Fitting a minibinder to Vibrio Gp37

The site on the Vibrio Gp37 protein poses a mixed chemical problem: an exposed β-strand needs hydrogen-bond partners, while the greasy side chains along it sit among acidic loops. A binder has to cover the nonpolar surface without stranding polar groups away from water. All structures and binding effects here are computed from models of the interface, not measured.

Target: MQSTLNKPSDYYQAMVTTLKDSIRKATVVPYKLYGEYQVKGVECHVAIDEYGKLQAHNDGRIKQPVRVKVYCMVSKAESDAEFRNSDLIAQDLASAVGRIAFNNNFGLNGAVSLPSNVVSQQGLFKSGADGYDCWETEWWQDLFLGELADEGADFSGLFLAINPEHPELADEYEDITDAITNSADSSV

Starting binder: SSREAGRYILRLLLENLDALRKRFPELTDDISLESAEENDEEVIADYINRDPKGEKDRARVIMEKR

Predicted complex (target, then binder):
Amino acid sequence: MQSTLNKPSDYYQAMVTTLKDSIRKATVVPYKLYGEYQVKGVECHVAIDEYGKLQAHNDGRIKQPVRVKVYCMVSKAESDAEFRNSDLIAQDLASAVGRIAFNNNFGLNGAVSLPSNVVSQQGLFKSGADGYDCWETEWWQDLFLGELADEGADFSGLFLAINPEHPELADEYEDITDAITNSADSSV
Amino acid sequence: SSREAGRYILRLLLENLDALRKRFPELTDDISLESAEENDEEVIADYINRDPKGEKDRARVIMEKR
């Protein structure tokens, strides 16, 4: 089913929902100022922190590249039953976020590209017993904003010719109706 | 408009590209609408497709309206 995406906040909500559903051991929250904020346990802070160049898309929509950053933050008091420290927990969480994002359209079928340049790196950390460790996962994803061009009328047939010598003659064309219809109609 | 209909057909092609490539190995995702005409019975759309060798192919689709 084709999704329609009208604004970046709709993408943000779909993406965050996927992260929340996929990550059980972390609280997923919007990115916030960290002056007086203290990380409690294990948190993922999610932001769209950069917009790329707008481009026209060939189907009437506008392509908006966005960069997502997920800050995987772990209180230094945090440990797990395997005696790993907060830095290793943050590293593992950043890796998990990357694996969730990899090849994921977040349920926005046809309205986003797949993520590109999914990478992780160490982020800013805070020393001390009240501090935290941070690893970041980021990626780029293209948003196709707006509605597709008007749907054509219902069709009874689709016929394709490649490099026809006589494009006016019916014999040049192959019937592709069932390649389109069977895939669309049989879609789960 | 006729160009909107041409873009709709292009979306159908791209959504089903894997199936279409089995019969038309020349088709790629590097395909763009050149022109489209529409009347009460059909849409005729022309596309420029860059094949896997990098050569430009002209593709025409005729959609019969229901």

The 66-residue binder pairs its third strand with target residues Asp154 to Asn163 and lays its first helix against target Ile176 and Ile180. It is the first lead, and changes are carried forward only when they improve on the current lead. Changes always name binder residues; the residues they touch are the target's.

Trial 1. Leu12Phe/Leu20Glu alters the first helix, where Leu12 rests on Phe155 and Ile180, and Leu20 on Ile176. Against the current lead, the pair is predicted to give a poorer binder. Phe12 trades Phe155 for Ala184, while Glu20 leaves Ile176 and only grazes Ala179. A carboxylate probably suits this nonpolar patch badly, though either change could be responsible.

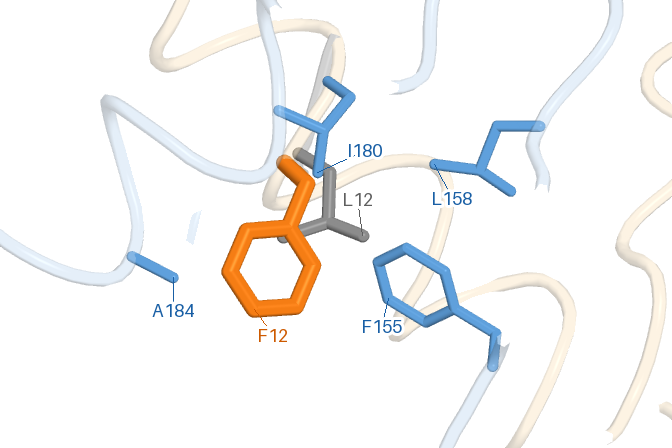
Leu12Phe near target Phe155, Leu158, Ile180 and Ala184, with the old side chain gray, the new one orange and the target blue. Only one of the repeated predictions is pictured each time, with dashes for its possible hydrogen bonds; the text goes by what most predictions agree on, which may be fewer bonds.

Trial 2. Leu20Phe/Lys65Leu replaces the leucine on Ile176 and a third-strand lysine that skims Asp154, Phe155 and Ser156. If you make these changes, predicted binding stays put. Phe20 keeps Ile176 and adds Ala179 and Ile180, while Leu65 remains peripheral. The patch apparently accepts a larger hydrophobe without rewarding it.

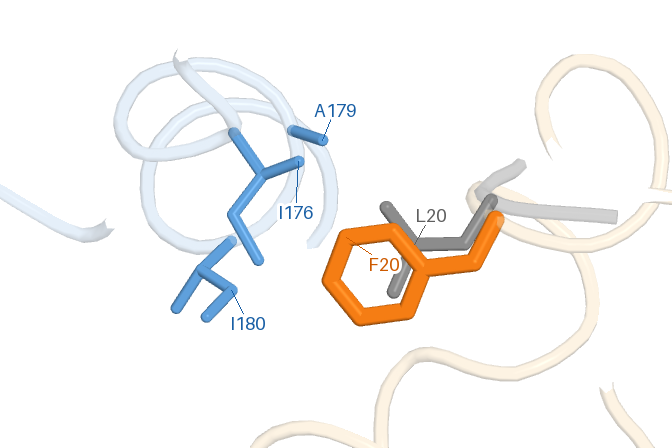
Leu20Phe with target Ile176, Ala179 and Ile180.

Trial 3. Glu15Tyr/Arg66Leu changes a helix residue with no lasting contact and the terminal arginine, which hydrogen-bonds to the backbones of Asp154 and Phe155. Introducing them keeps the predicted affinity about level. Tyr15 finds no partner. Leu66 retains the backbone pairing with Asp154 and lies against Asp154, Phe155 and Ser156, perhaps offsetting the lost bond to Phe155.

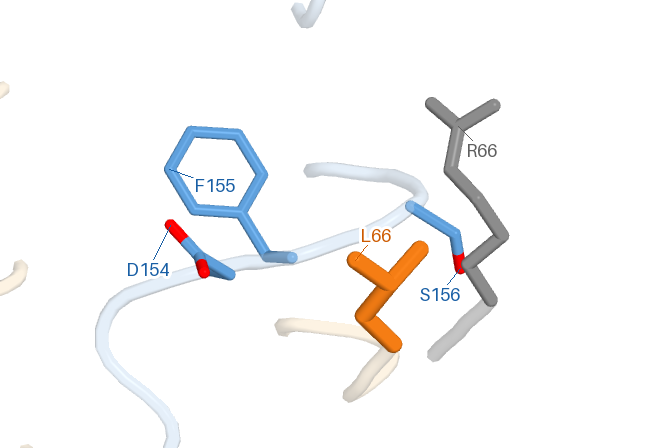
Arg66Leu with target Asp154, Phe155 and Ser156.

Trial 4. Ile62Met/Lys65Arg falls in the third strand, where Ile62 pairs with Phe159 and touches Tyr173, and Lys65 hardly reaches the target. The binder is predicted to be essentially unchanged. Met62 reproduces the isoleucine's contacts and Arg65 stays marginal, as conservative swaps often do.

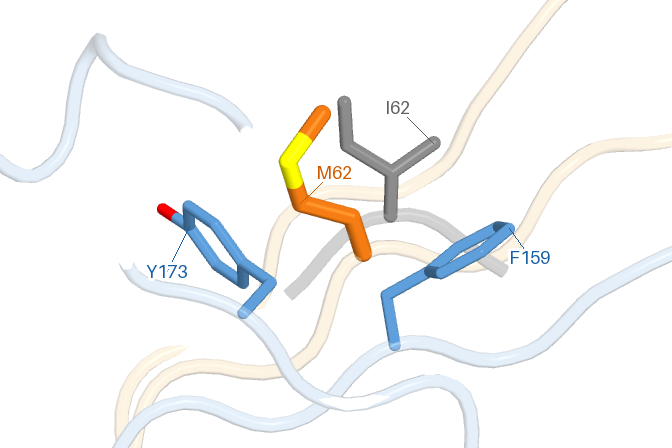
Ile62Met with target Phe159 and Tyr173.

Trial 5. Ala5Arg/Leu20Tyr replaces a helix alanine that brushes Asp150 and the leucine covering Ile176. With these changes, modelled binding goes down. Arg5 only skims Glu151 and Gly152, while Tyr20 touches the same residues as Phe20 did. Its hydroxyl may be unwelcome on a greasy surface, which would fit the Glu20 result, but Arg5 could also be the cause.

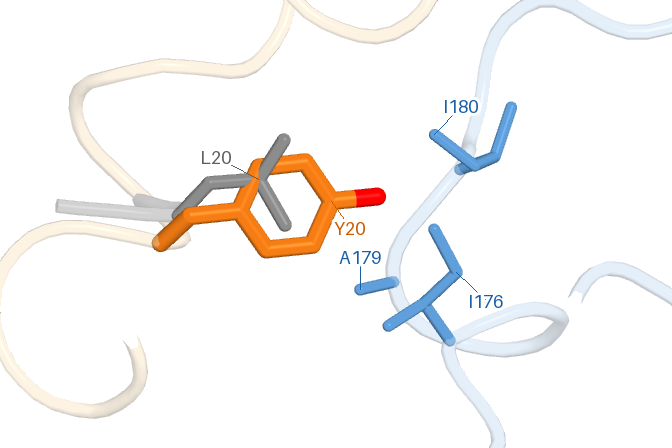
Leu20Tyr with target Ile176, Ala179 and Ile180.

Trial 6. Asn16Ala/Arg66Leu removes a helix amide that touches Ile180 and hydrogen-bonds to Ser183, along with the arginine bonded to Asp154 and Phe155. Introducing the pair sharply lowers predicted affinity. The binder shifts: Ala16 loses Ser183, Leu66 no longer pairs with Asp154, and binder Leu12 leaves Ile180. Since Leu66 is tolerated in trial 3, the likelier cause is losing Asn16, which may help seat the helix.

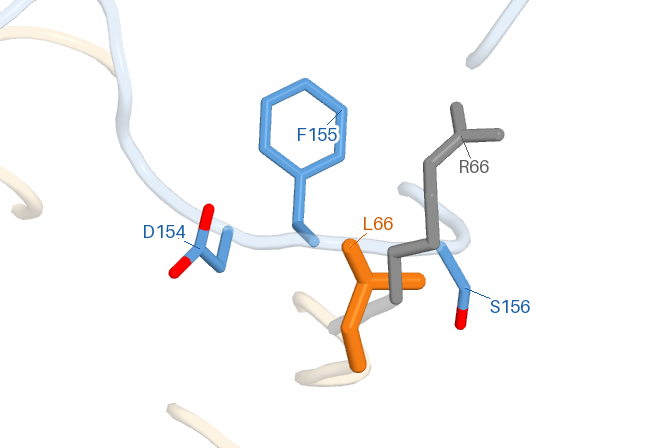
Arg66Leu beside target Asp154, Phe155 and Ser156.

Trial 7. Arg11Ala/Glu64Asn shortens a helix residue lying on Leu148 and a strand residue that pairs with Ser156 and Gly157 and touches Phe159. Against the current lead, no clear difference in binding is predicted. The contacts with Leu148 and Phe159 disappear, but Asn64 keeps the backbone bonds, which probably matter more than the side chain here.

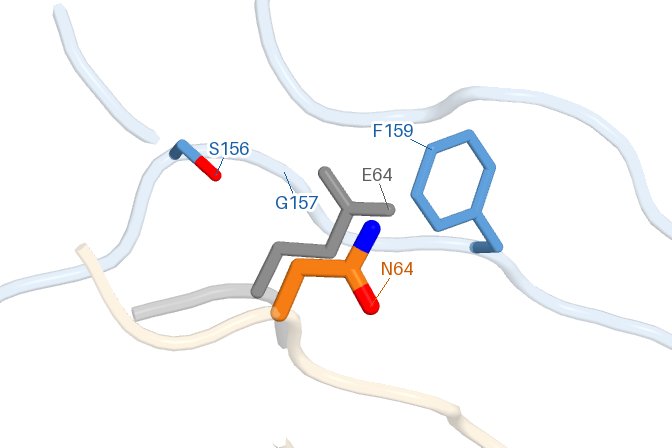
Glu64Asn with target Ser156, Gly157 and Phe159.

Trial 8. Arg23Tyr/Arg60Glu replaces two arginines. On the helix, Arg23 forms salt bridges with Glu174 and Asp178 and bonds to the Asp175 backbone; on the strand, Arg60 pairs with Ala161 and touches Tyr173. If you make these changes, predicted binding falls. Tyr23 merely rests on Glu174, while Glu60 keeps its contacts and adds Pro164. Lost polar bonds and a more negative charge facing an acidic target are both plausible reasons.

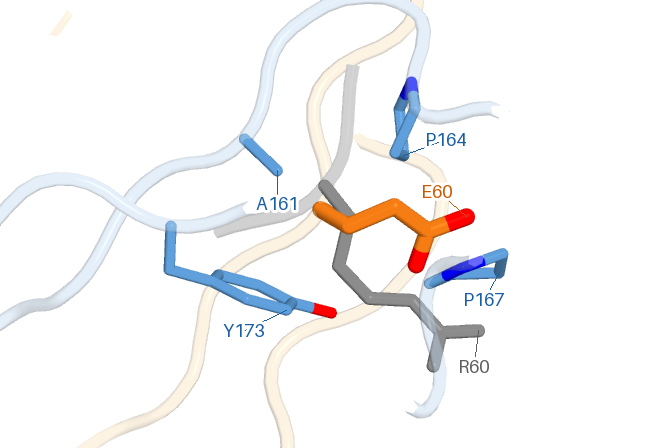
Arg60Glu with target Ala161, Pro164, Pro167 and Tyr173.

Trial 9. Leu13Met/Ile62Trp changes a helix residue that grazes Ile176 and Ile180, and the strand residue on Tyr173. Introducing them leaves the expected affinity much the same. Met13 remains marginal, and Trp62 keeps the pairing while lying against both Phe159 and Tyr173. This face of the strand seems to have room for bulk.

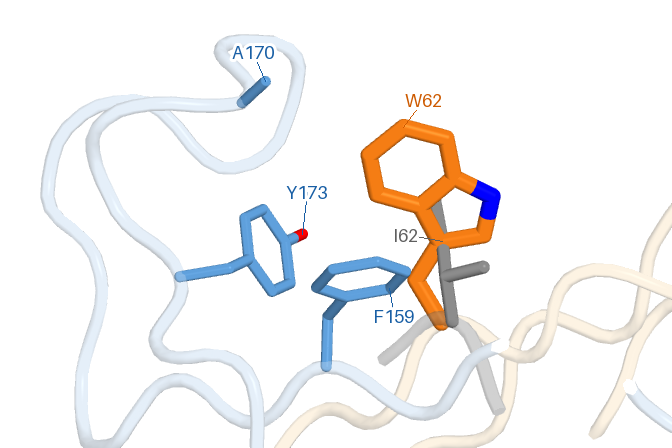
Ile62Trp with target Phe159, Ala170 and Tyr173.

Trial 10. Asp57Ser/Val61Tyr alters the third strand, where Asp57 touches Ile162 and hydrogen-bonds to Asn163, and Val61 sits just off Leu158, Phe159 and Leu160. The result is predicted to be a far poorer binder. Ser57 loses the hydrogen bond, and Tyr61 takes up Leu158 as binder Met63 loses it. The missing bond, crowding by the ring, or both may be to blame.

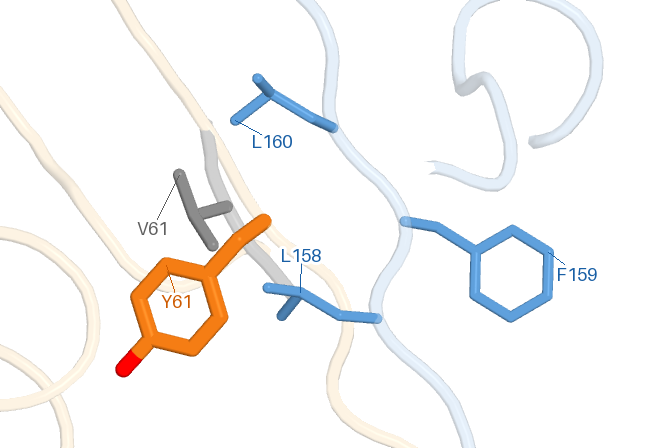
Val61Tyr with target Leu158, Phe159 and Leu160.

Trial 11. Arg7Asn/Ala59Val replaces a helix arginine lying on target Asp59 and a strand alanine that scarcely reaches Leu160, Ala161 and Ile162. With this pair, modelled binding goes up, and the design becomes the current lead. Asn7 has no stable partner, but Val59 and binder Val61 now both settle on Leu160. Valine favors strands and may fill a small gap, although its effect is not separated from that of Asn7.

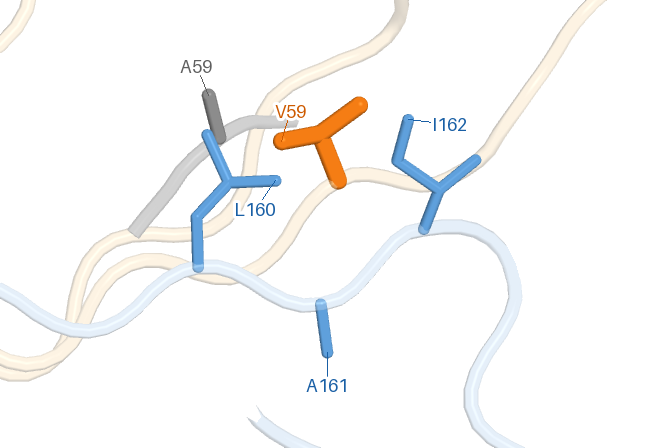
Ala59Val with target Leu160, Ala161 and Ile162.

Trial 12. Glu4Ala/Glu15Asn removes two helix charges, neither with a lasting contact in the current lead. Introducing these changes keeps predicted affinity about where it is. Ala4 just brushes target His57 and Asn58, and Asn15 has no partner, so there seems little to gain or lose in this pose.

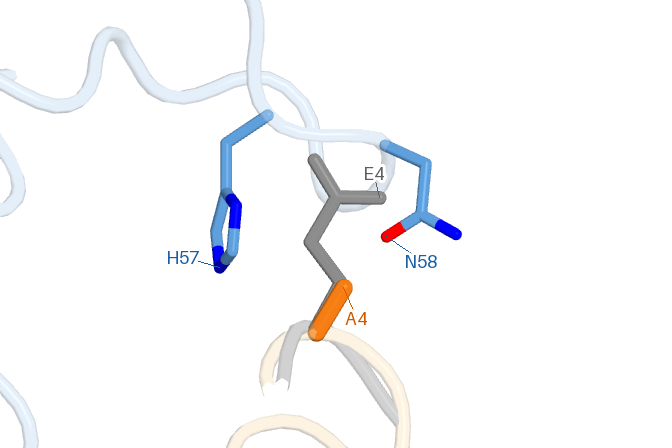
Glu4Ala near target His57 and Asn58, with the old binder overlaid on the new pose.

Trial 13. Tyr8Phe/Glu64Arg changes a helix tyrosine now only grazing Phe155, and the glutamate that pairs with Ser156 and Gly157. Against the current lead, the binder is predicted to be about equal. Phe8 lies against Gly152, Ala153 and Phe155, while Arg64 keeps the pairing and adds a bond to Ser156. As in trial 7, position 64 appears to work mainly through its backbone.

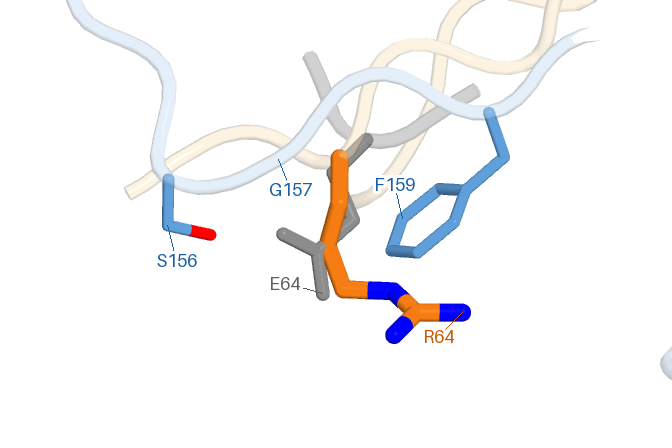
Glu64Arg with target Ser156, Gly157 and Phe159.

Trial 14. Glu15Asn/Asp29Ser neutralizes a helix residue and a loop residue, both without regular target contacts. If you make these changes, predicted binding rises greatly, and this design becomes the current lead. Asn15 meets Met1 and bonds to the Gln2 backbone, Ser29 bonds to Asn105 and touches Asn109, and binder Glu4 gains a backbone bond with Glu151. Shedding negative charge may let the binder engage a wider surface. Asn15 brings no gain in trial 12, which points to Ser29 or to the combination.

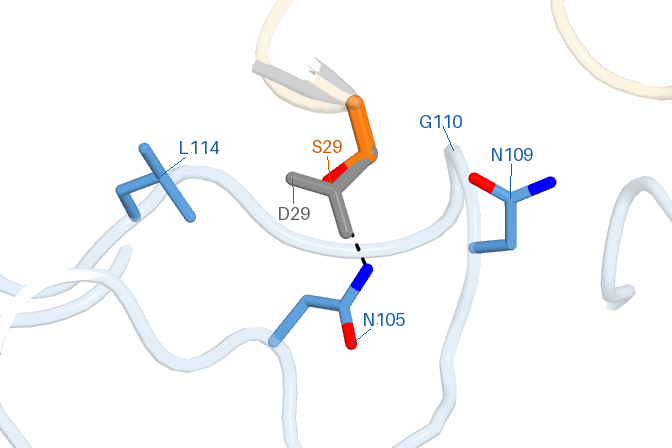
Asp29Ser with target Asn105, Asn109, Gly110 and Leu114, with the old binder overlaid on the new pose.

Trial 15. Val59Trp/Ile62Trp enlarges the strand residues resting on Leu160 and Tyr173. Introducing them lowers the computed affinity steeply. Trp59 reaches Leu160 and Ile162, but Trp62 leaves Tyr173, and binder Asn7 loses its hold on target Asp59 and Leu148. Trp62 is tolerated on the earlier lead in trial 9, so excess bulk at position 59 is the likelier problem.

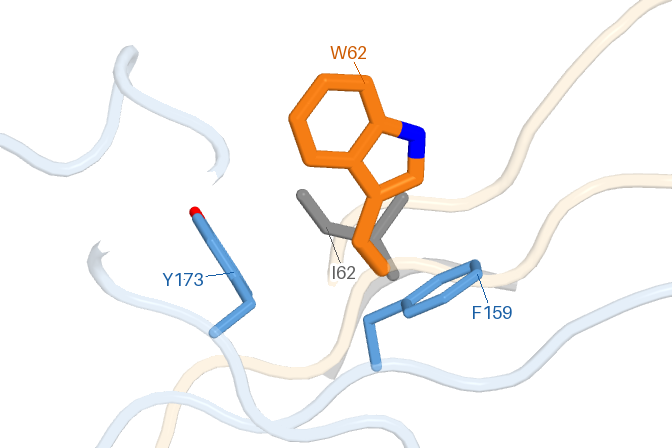
Ile62Trp with target Phe159 and Tyr173.

Trial 16. Leu33Lys/Pro52Gln replaces a first-strand leucine, which touches target Asp59 and bonds through its backbone to target Asn58, and a loop proline whose backbone bonds to Asn103. The pair is predicted to leave a much poorer binder. Neither new residue holds a contact, and binder Tyr8 slips off Phe155. The original side chains may keep the backbone positioned for those bonds.

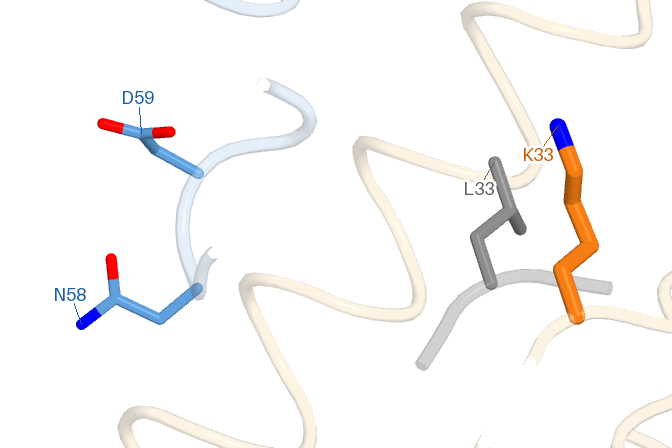
Leu33Lys with target Asn58 and Asp59.

Trial 17. Glu4Leu/Ala5Pro alters the start of the helix. Glu4 touches Asp150 and bonds backbone to backbone with the like-charged Glu151, which Ala5 barely reaches. With these changes, expected binding goes down. Leu4 keeps the bond, removes the charge clash and adds Ala149, and Pro5 stays marginal, yet binder Asn7 loses its bond to target Asp59 and binder Leu10 leaves Leu148. Proline may distort the helix, though Leu4 cannot be ruled out.

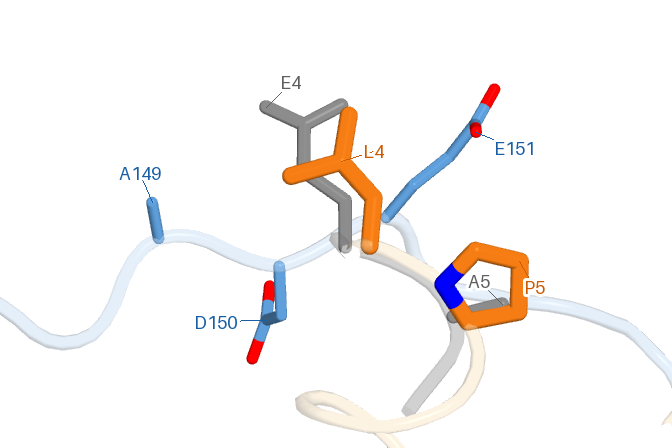
Glu4Leu/Ala5Pro with target Ala149, Asp150 and Glu151.

The best design is the lead from trial 14, carrying Arg7Asn/Glu15Asn/Asp29Ser/Ala59Val. It is predicted to bind far better than the starting binder, and its interface is modelled with confidence.

Final binder: SSREAGNYILRLLLNNLDALRKRFPELTSDISLESAEENDEEVIADYINRDPKGEKDRVRVIMEKR

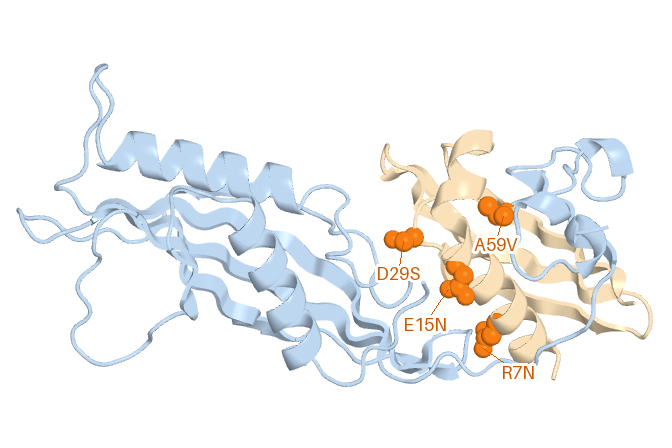
The final complex, with the target pale blue, the binder pale orange and the changed side chains as orange spheres.

For this target, the predictions favor a binder strand that pairs along Asp154 to Asn163, with modest hydrophobes at binder positions 59 and 61 against target Leu160, and Asp57 bonded to target Asn163. Binder positions 62, 64, 65 and 66 accept varied side chains while the pairing holds. On the binder's helix, the predictions favor nonpolar residues at 12 and 20, Asn16 beside target Ile180, and Arg23 facing target Glu174. Neutral polar residues at binder positions 7, 15 and 29 accompany the gains, and Leu33 and Pro52 appear worth keeping.

The predictions disfavor large rings at binder positions 59 and 61, polar groups at 20, proline at 5 and an acid replacing Arg60. Each of these comes from a paired change, so the individual blame remains an inference.